# Reshaping a minibinder against an OmpA-like domain

The surface covered by this binder combined helices bearing hydrophobic and charged side chains, the edge of a β-sheet, and the loops beside them. It belonged to an OmpA-like domain-containing protein from Gammaproteobacteria.

Target sequence: MLTNVASGRASLDPDFFDVITRITDVVAETPGNIVVAGHTDNIPISTQRFRSNWELSSARAVTVVHAMLSNSDLDPARVLIEGHADSNPLAPNDSRENRAKNRRVELVIERGQDEESGEVLNVSE

Starting binder, 65 residues: QDYPDGDFSFALVKAEKDENGVRFTFVDVEDSEEKREKAREEAIEFRKNTSDEDLESLLASLFNQ

Co-folded model of the target and the binder:
């Protein structure tokens, strides 16, 4: 199967949709908030679609949220979207490889709630 | 660098547990089959090497392990 969908839009990475769908099926049943945080590398952007890295990072997060909300069991009120631009790099922005690591979305499934579980593991150190 | 008008594509490259819960990291995959395949291989390898049982329990139910 050489399914090179070079355009990339009509046939998005099946691993992305598969992973998001599976995470969402589990998360829809858990309490707590879901934070979707988008990030960019340090290369400034100004295009018709995105006027800044703030818009780009927010759009990345929105894309993940849209995929999650395709599951109607997920309560949208639990979702928080964050756009961080290049303010929180994962790796230094000093090479193509490291910049690619910064072009990312982090999906955080929070556990810090005390209603349905009745138990919150807040002992830390 | 201009971003195309199309949808973003991502690959999971990291899953970890911390005091806040579970964190998944998805890297934006450039519109290139070669880079997509590399990111997929890294995501698979990362999951094989993750030994955090709480994260793997969540991931296992997510991926039907």
């Amino acid at each position: 199967m050489l399914t090179n969908v070079a355009s990339g839009r009509a046939s998005l990475d099946p691993d992305f949709f598969d992973v998001i769908t599976r995470i969402t099926d589990v998360v829809a049943e858990t309490p707590g908030n879901i934070v979707v945080a988008g990030h960019t590398d340090n290369i400034p952007i100004s295009t018709q679609r995105f006027r800044s890295n703030w818009e780009l990072s927010s759009a990345r997060a929105v894309t993940v949220v849209h995929a999650m909300l395709s599951n109607s069991d997920l309560d949208p009120a639990r979702v928080l979207i964050e756009g961080h631009a290049d303010s929180n790099p994962l790796a230094p922005n000093d090479s193509r490889e490291n910049r690619a690591k910064n072009r990312r979305v982090e999906l955080v499934i929070e556990r810090g709630q005390d209603e349905e579980s009745g138990e919150v593991l807040n002992v830390s150190e | 660098q201009d971003y195309p008008d199309g949808d973003f594509s991502f690959a999971l490259v990291k899953a970890e547990k911390d005091e806040n819960g579970v964190r998944f990291t998805f890297v934006d995959v450039e519109d290139s089959e070669e880079k997509r395949e590399k990111a997929r291989e890294e995501a698979i390898e990362f999951r094989k090497n993750t030994s955090d049982e709480d994260l793997e329990s969540l991931l296992a139910s997510l991926f039907n392990q």

All structures were modelled, and each effect on binding was judged by computation rather than experiment. Every set of swaps was made in the best binder so far, called the working design.

Design 1. The binder received F8Y, G21W and F26E. Its Phe8 had rested on target Phe50, Leu56 and Thr63, Gly21 had grazed target Ile109, and Phe26 had nestled among target Phe16, Val19, Ile20 and Leu107. With these swaps, predicted affinity fell sharply, and the starting binder was retained. No reliable complex emerged. Burying a charge at position 26 was a plausible cause, though the swaps were not separated.

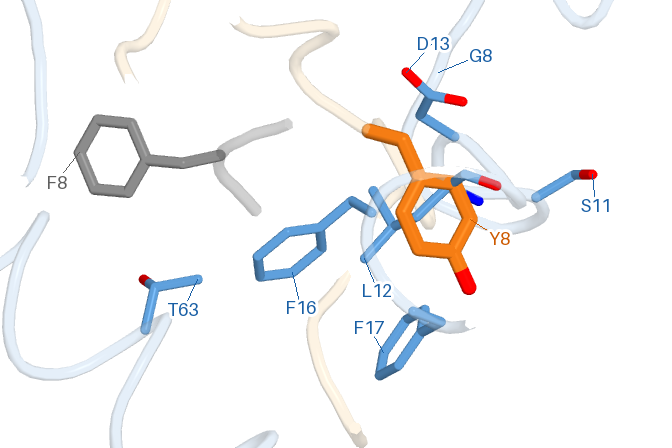
F8Y overlaid on the earlier pose, with the old side chain gray, the new one orange, and target residues including Leu12, Phe16 and Thr63 blue. Here and below, any dashes link polar atoms that lie close in one sampled model; the description keeps to bonds found in a majority of the models.

Design 2. F8Y was next paired with D5E, where the backbone of binder Asp5 had hydrogen-bonded to target Arg49. Following these swaps, the target was predicted to be bound about as well as by the working design, which stayed. The pose shifted and the Arg49 bond disappeared, but Tyr8 still met target Leu56, Arg60 and Thr63. Tyrosine therefore seemed tolerable in this setting.

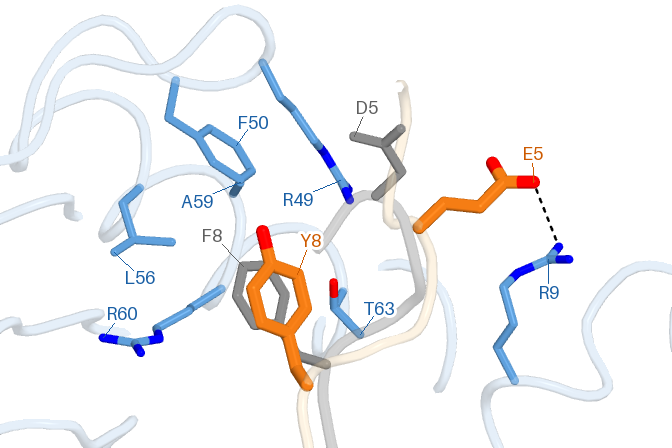
F8Y and D5E with target Arg49, Phe50, Leu56, Arg60 and Thr63.

Design 3. I44E and R47L altered two residues in the binder's first helix that lacked steady target contacts. Once they were made, the working design was outperformed in the prediction, and both were kept. Leu47 lay against target Asp18, Val19 and Arg22, while Glu44 approached the like-charged target Asp15. Leucine probably suited this spot by covering nonpolar surface without bringing a positive charge near Arg22.

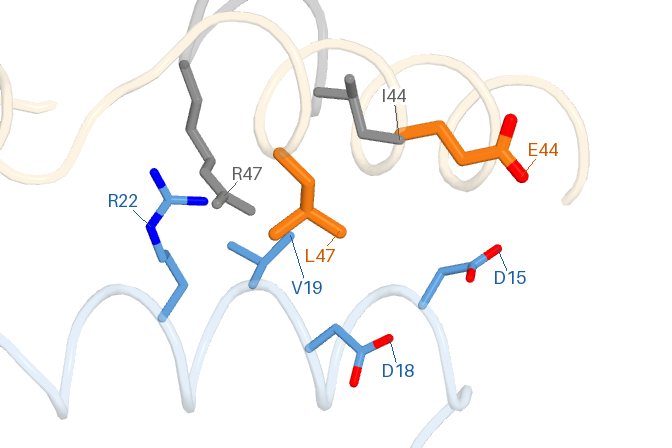
R47L and I44E with target Asp15, Asp18, Val19 and Arg22, the old binder overlaid on the new pose.

Design 4. E56R and F63Y lay in the second helix, where Glu56 had brushed target Val26 and Phe63 had covered target Glu29, Thr30 and Pro31. This variant was predicted to bind better and became the working design. Arg56 leaned on Val26 and formed a salt bridge with Glu29, while Tyr63 hydrogen-bonded to the backbone of target Gly112. Either polar partnership could have helped.

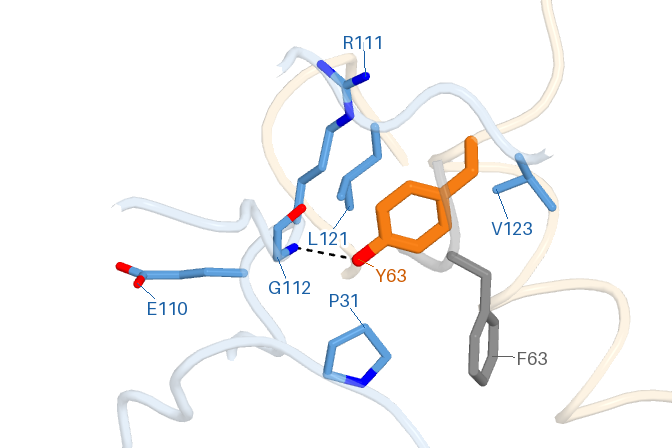
F63Y with target Pro31, Arg111 and Gly112, the old binder overlaid on the new pose.

Design 5. F24H, F26M and R56M replaced that arginine and two strand phenylalanines, which between them had touched target Phe16, Ile20, Ile23 and Leu107. With these swaps, computed affinity dropped steeply, and they were discarded. The binder could not be placed reliably. Polar histidine and flexible methionine may have filled the hydrophobic patch poorly, and Met56 could form no salt bridge.

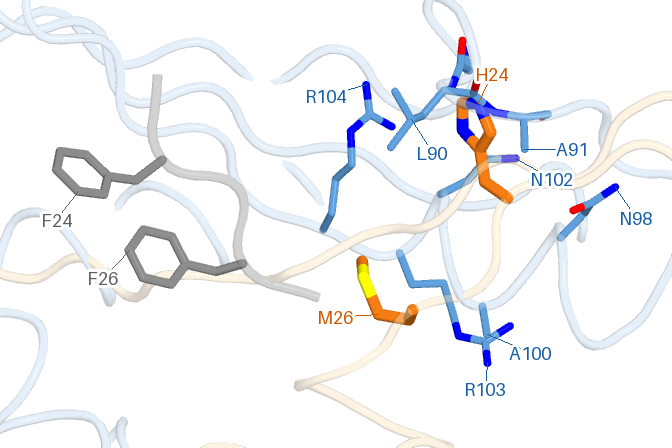
F26M and F24H overlaid on the earlier pose, with target Pro89, Leu90, Arg103 and Arg104.

Design 6. F8A, L12R and R56K were combined. Binder Phe8 had lain against target Phe50, Leu56, Ala59, Arg60 and Thr63, Arg56 had paired with target Glu29, and binder Leu12 had no steady partner. Following the swaps, the target was expected to be bound far worse, so none was kept. Ala8 left its patch, Lys56 lacked the salt bridge, and Arg12 found no lasting contact. Losing the large ring probably contributed.

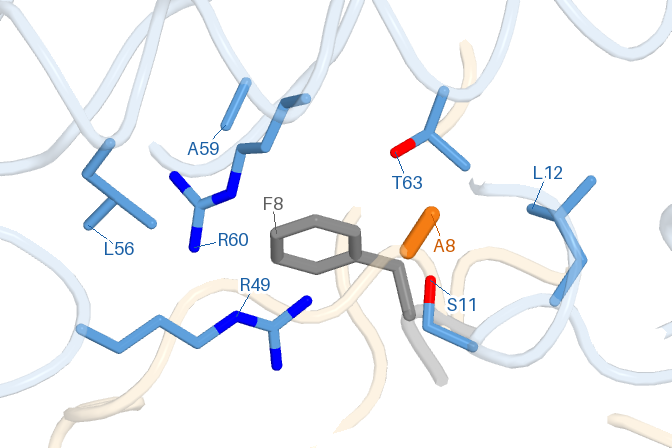
F8A with target Leu56, Ala59, Arg60 and Thr63.

Design 7. The swaps were D7Y, A43N and D52S. Asp7 had skimmed target Ser11, Ala43 had touched target Asp15, and Asp52 had formed a salt bridge with target Arg22. When they went ahead, the working design was surpassed in predicted binding and replaced. Tyr7 hydrogen-bonded to target Asp13, and Asn43 to target Asp15 while reaching target Phe16 and Val19. Binder Glu44 also no longer crowded Asp15. These gains apparently outweighed the lost salt bridge.

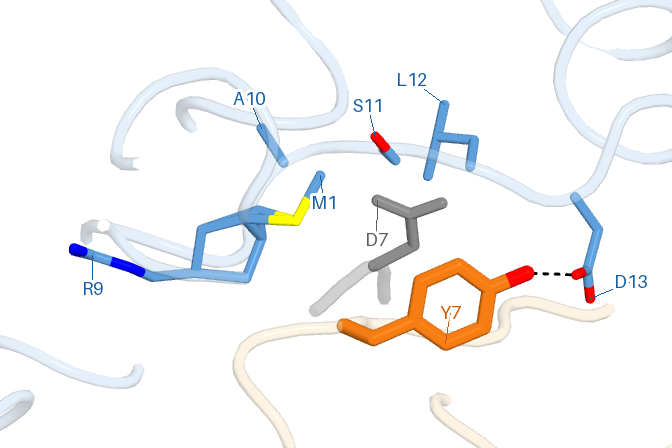
D7Y with target Ser11, Leu12 and Asp13.

Design 8. F8Y returned with L55F and Y63Q. Phe8 had occupied its usual patch, Leu55 had touched target Arg22, Ile23 and Val26, and Tyr63 had bonded to target Gly112. The variant bound far worse in the model and was dropped. Phe55 kept leucine's partners, but Tyr8 moved toward target Ser11 and Gln63 retained only target Pro31. Since design 2 had tolerated F8Y, its companions or the changed background probably mattered.

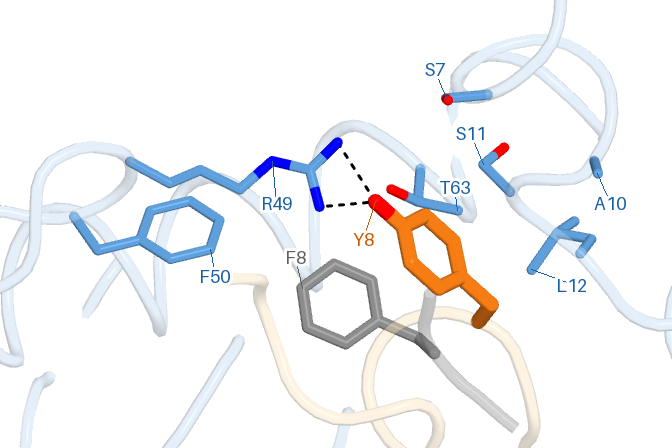
F8Y with target Ser11, Arg49, Phe50 and Thr63.

Design 9. Y3W, F24M and D28N came next. Tyr3 had grazed target Ile45, Phe24 had covered target Ile23 and Leu107, and Asp28 had paired with target Arg60. With these swaps, predicted affinity fell, and the working design stood. Trp3 made only glancing contact, Met24 kept the same neighbours, and Asn28 lost the salt bridge. That loss or a looser fit at position 24 might have been responsible.

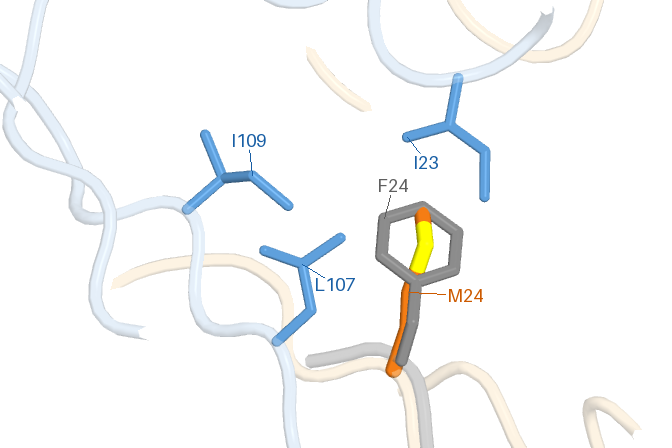
F24M with target Ile23, Leu107 and Ile109.

Design 10. N43L and E44I changed two residues near target Asp15, which Asn43 had hydrogen-bonded and Glu44 had scarcely reached. Following the swaps, the target was predicted to be bound less well, and both were rejected. Leu43 and Ile44 each touched Asp15, but the hydrogen bond from position 43 was gone. Flanking a carboxylate with nonpolar groups was probably unfavorable, despite its new salt bridge to binder Arg40.

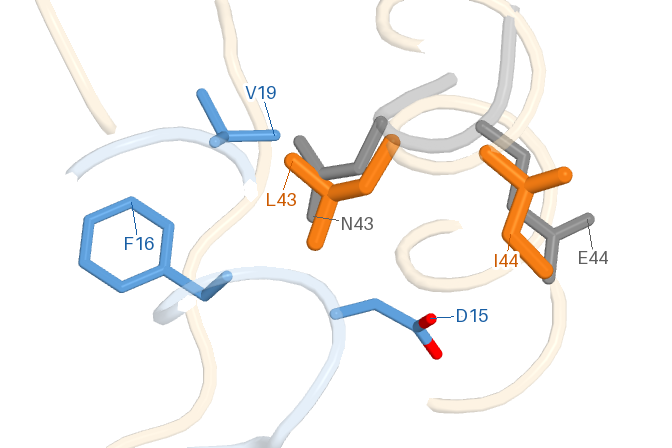
N43L and E44I with target Asp15, Phe16 and Val19.

Design 11. F46M and L55I altered Phe46, which had rested on target Val19 and Ile23, and Leu55, which lay along the same target helix. With both made, the working design remained the better predicted binder. Ile55 preserved leucine's contacts, whereas Met46 held none steadily. Methionine may have failed to replace the ring's broad surface, or β-branched isoleucine may have suited the binder's helix less well.

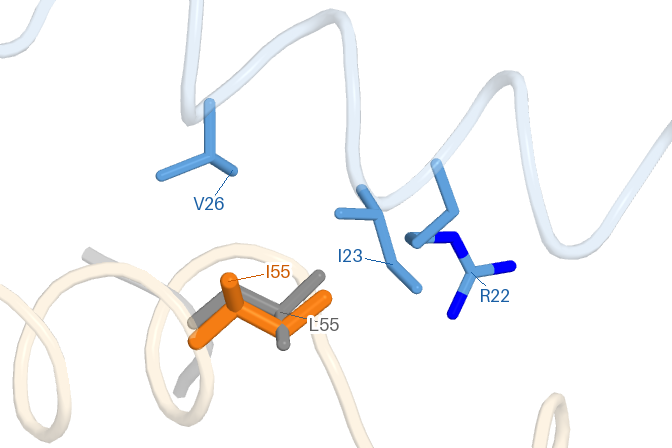
L55I with target Arg22, Ile23 and Val26.

Design 12. G6Y and L62I replaced a glycine that had brushed target Arg49 and a leucine resting on target Arg111. The variant was predicted to bind about as well and was not adopted. Tyr6 met target Arg49 and Phe50, and Ile62 added a backbone hydrogen bond to Arg111, while binder Tyr63 packed less against target Gly112. The added contacts brought no evident net benefit.

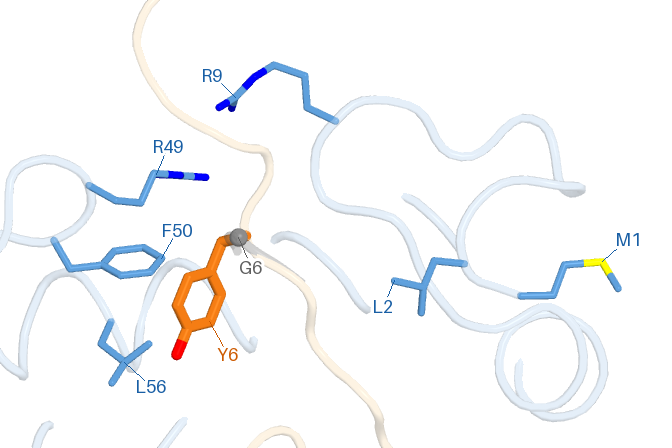
G6Y with target Arg49, Phe50 and Leu56.

Design 13. F10R was joined by N64F. Phe10 had sat among target Leu12, Phe16, Arg60, Val64 and Val105, while Asn64 had no steady contact. With these swaps, modelled affinity declined, and neither was kept. Arg10 hydrogen-bonded to target Thr63 but lay close to Arg60, and Phe64 stayed unengaged. Charge repulsion and lost hydrophobic packing were the likely costs.

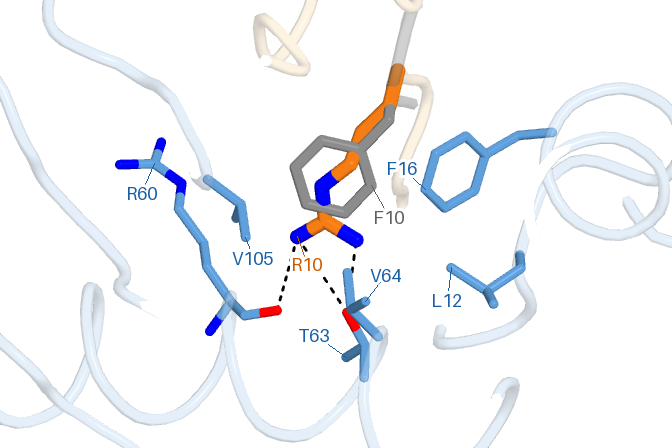
F10R with target Phe16, Arg60, Thr63, Val64 and Val105.

Design 14. D2E, P4S and A15V changed peripheral residues, of which only Pro4 had even grazed the target, at Arg49. Following the swaps, the target was predicted to be bound better, and all were carried forward. Glu2 reached target Arg103, perhaps through its longer side chain, while Ser4 and Val15 made no steady contact. Other contacts were both gained and lost, leaving the improvement only partly explained.

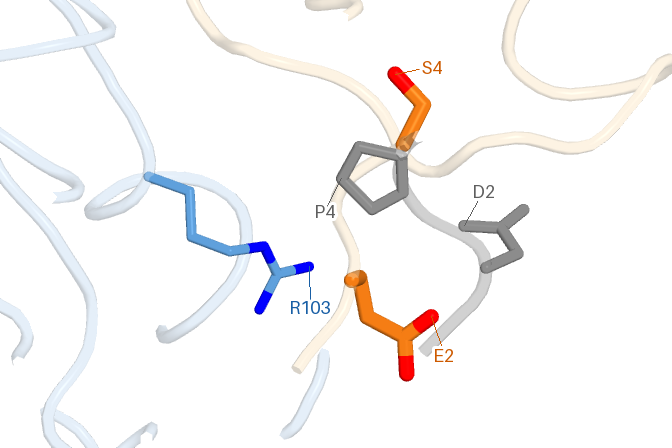
D2E and P4S with target Arg103, the old binder overlaid on the new pose.

Design 15. V22P, F24E and D28Q lay along the binder's second strand, whose backbone had paired at these positions with target Ile109, Leu107 and Arg103. Once they were made, the working design remained by far the better predicted binder. The pose shifted and those backbone bonds vanished. Proline, lacking an amide hydrogen, probably disrupted the pairing, and glutamate was a poor chemical match for hydrophobic neighbours.

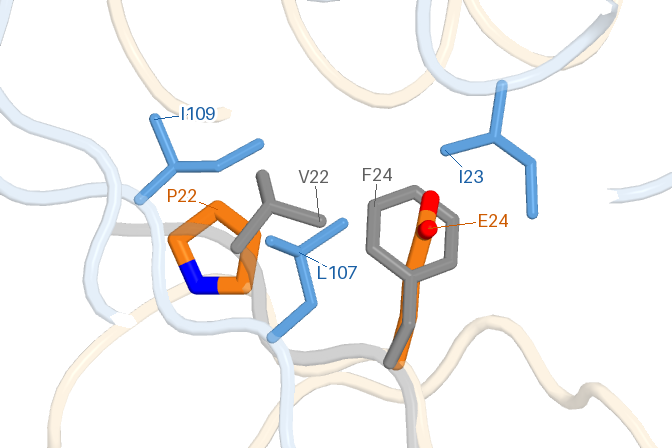
F24E and V22P with target Ile23, Leu107 and Ile109.

Design 16. Q1A and D18E replaced binder Gln1, which had touched target Ile45, and binder Asp18, which had no steady partner. The variant was expected to bind about equally well, so the working design stayed. Ala1 met target Thr40 and made a backbone hydrogen bond with target Ile43, while Glu18 remained free. The terminus apparently traded one modest contact for another.

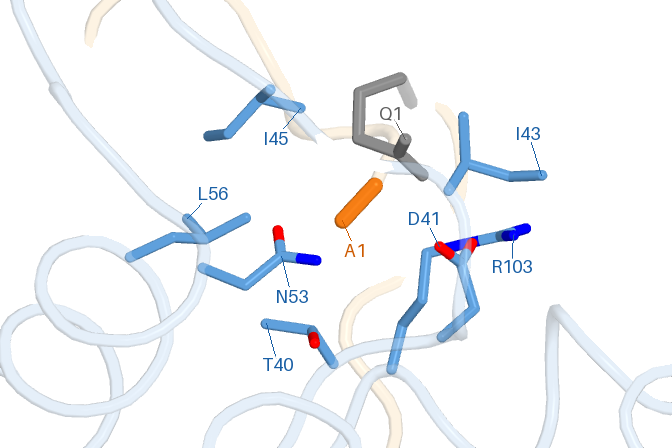
Q1A with target Thr40, Ile43 and Ile45.

Design 17. Y7Q, D18M and D28Q were made together. Tyr7 by then only skimmed target Ser11, binder Asp18 was unengaged, and Asp28 paired with target Arg60. With these swaps, predicted affinity stayed about where it was, and they were not adopted. Gln7 touched Ser11, Met18 reached target Val108, and Gln28 hydrogen-bonded to Arg60 while preserving its backbone pairing. The charge at position 28 thus seemed dispensable here, pointing to the other swaps in design 15.

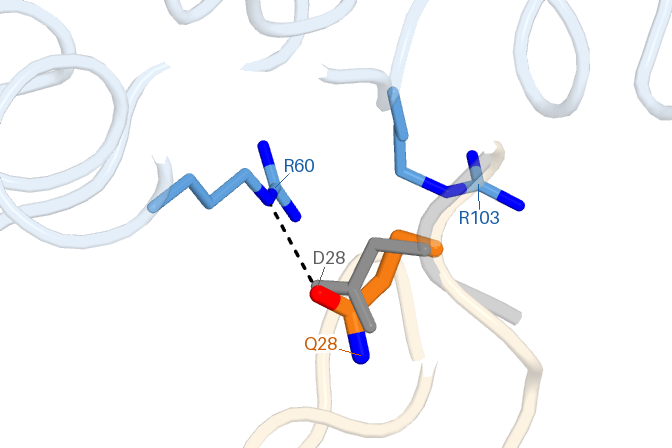
D28Q with target Arg60 and Arg103.

Design 14 was the best overall, with a confidently modelled interface and far better predicted binding than the start. It carried D2E, P4S, D7Y, A15V, A43N, I44E, R47L, D52S, E56R and F63Y.

Final sequence: QEYSDGYFSFALVKVEKDENGVRFTFVDVEDSEEKREKAREENEEFLKNTSSEDLRSLLASLYNQ

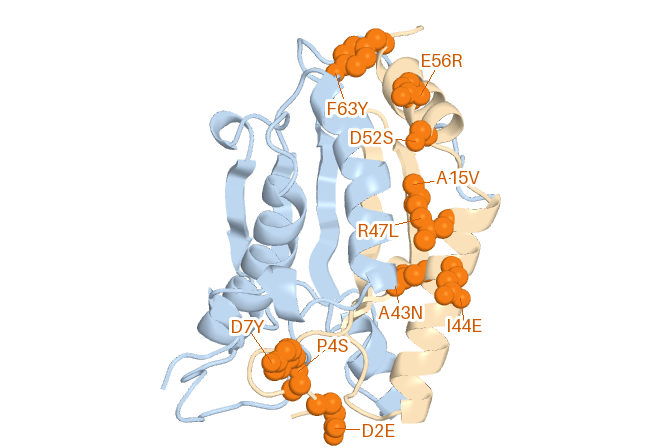
The final complex, with the target pale blue, the binder pale orange, and side chains that differ from the start as orange spheres.

The predictions favored a binder whose strand, through positions 22, 24, 26 and 28, paired with the target's sheet edge. Aromatic rings at binder positions 8, 10, 24, 26 and 46, with leucines at 47 and 55, covered the adjoining hydrophobic surface. Around this core, the favored polar residues had specific partners: Asn43 with target Asp15, Arg56 with target Glu29, Tyr63 with target Gly112, and aspartate or glutamine at 28 with target Arg60. Because swaps came in groups, these individual preferences remained inferences. The predictions disfavored designs that put charges or smaller side chains in the aromatic positions, proline in the pairing strand, or nonpolar residues at both 43 and 44.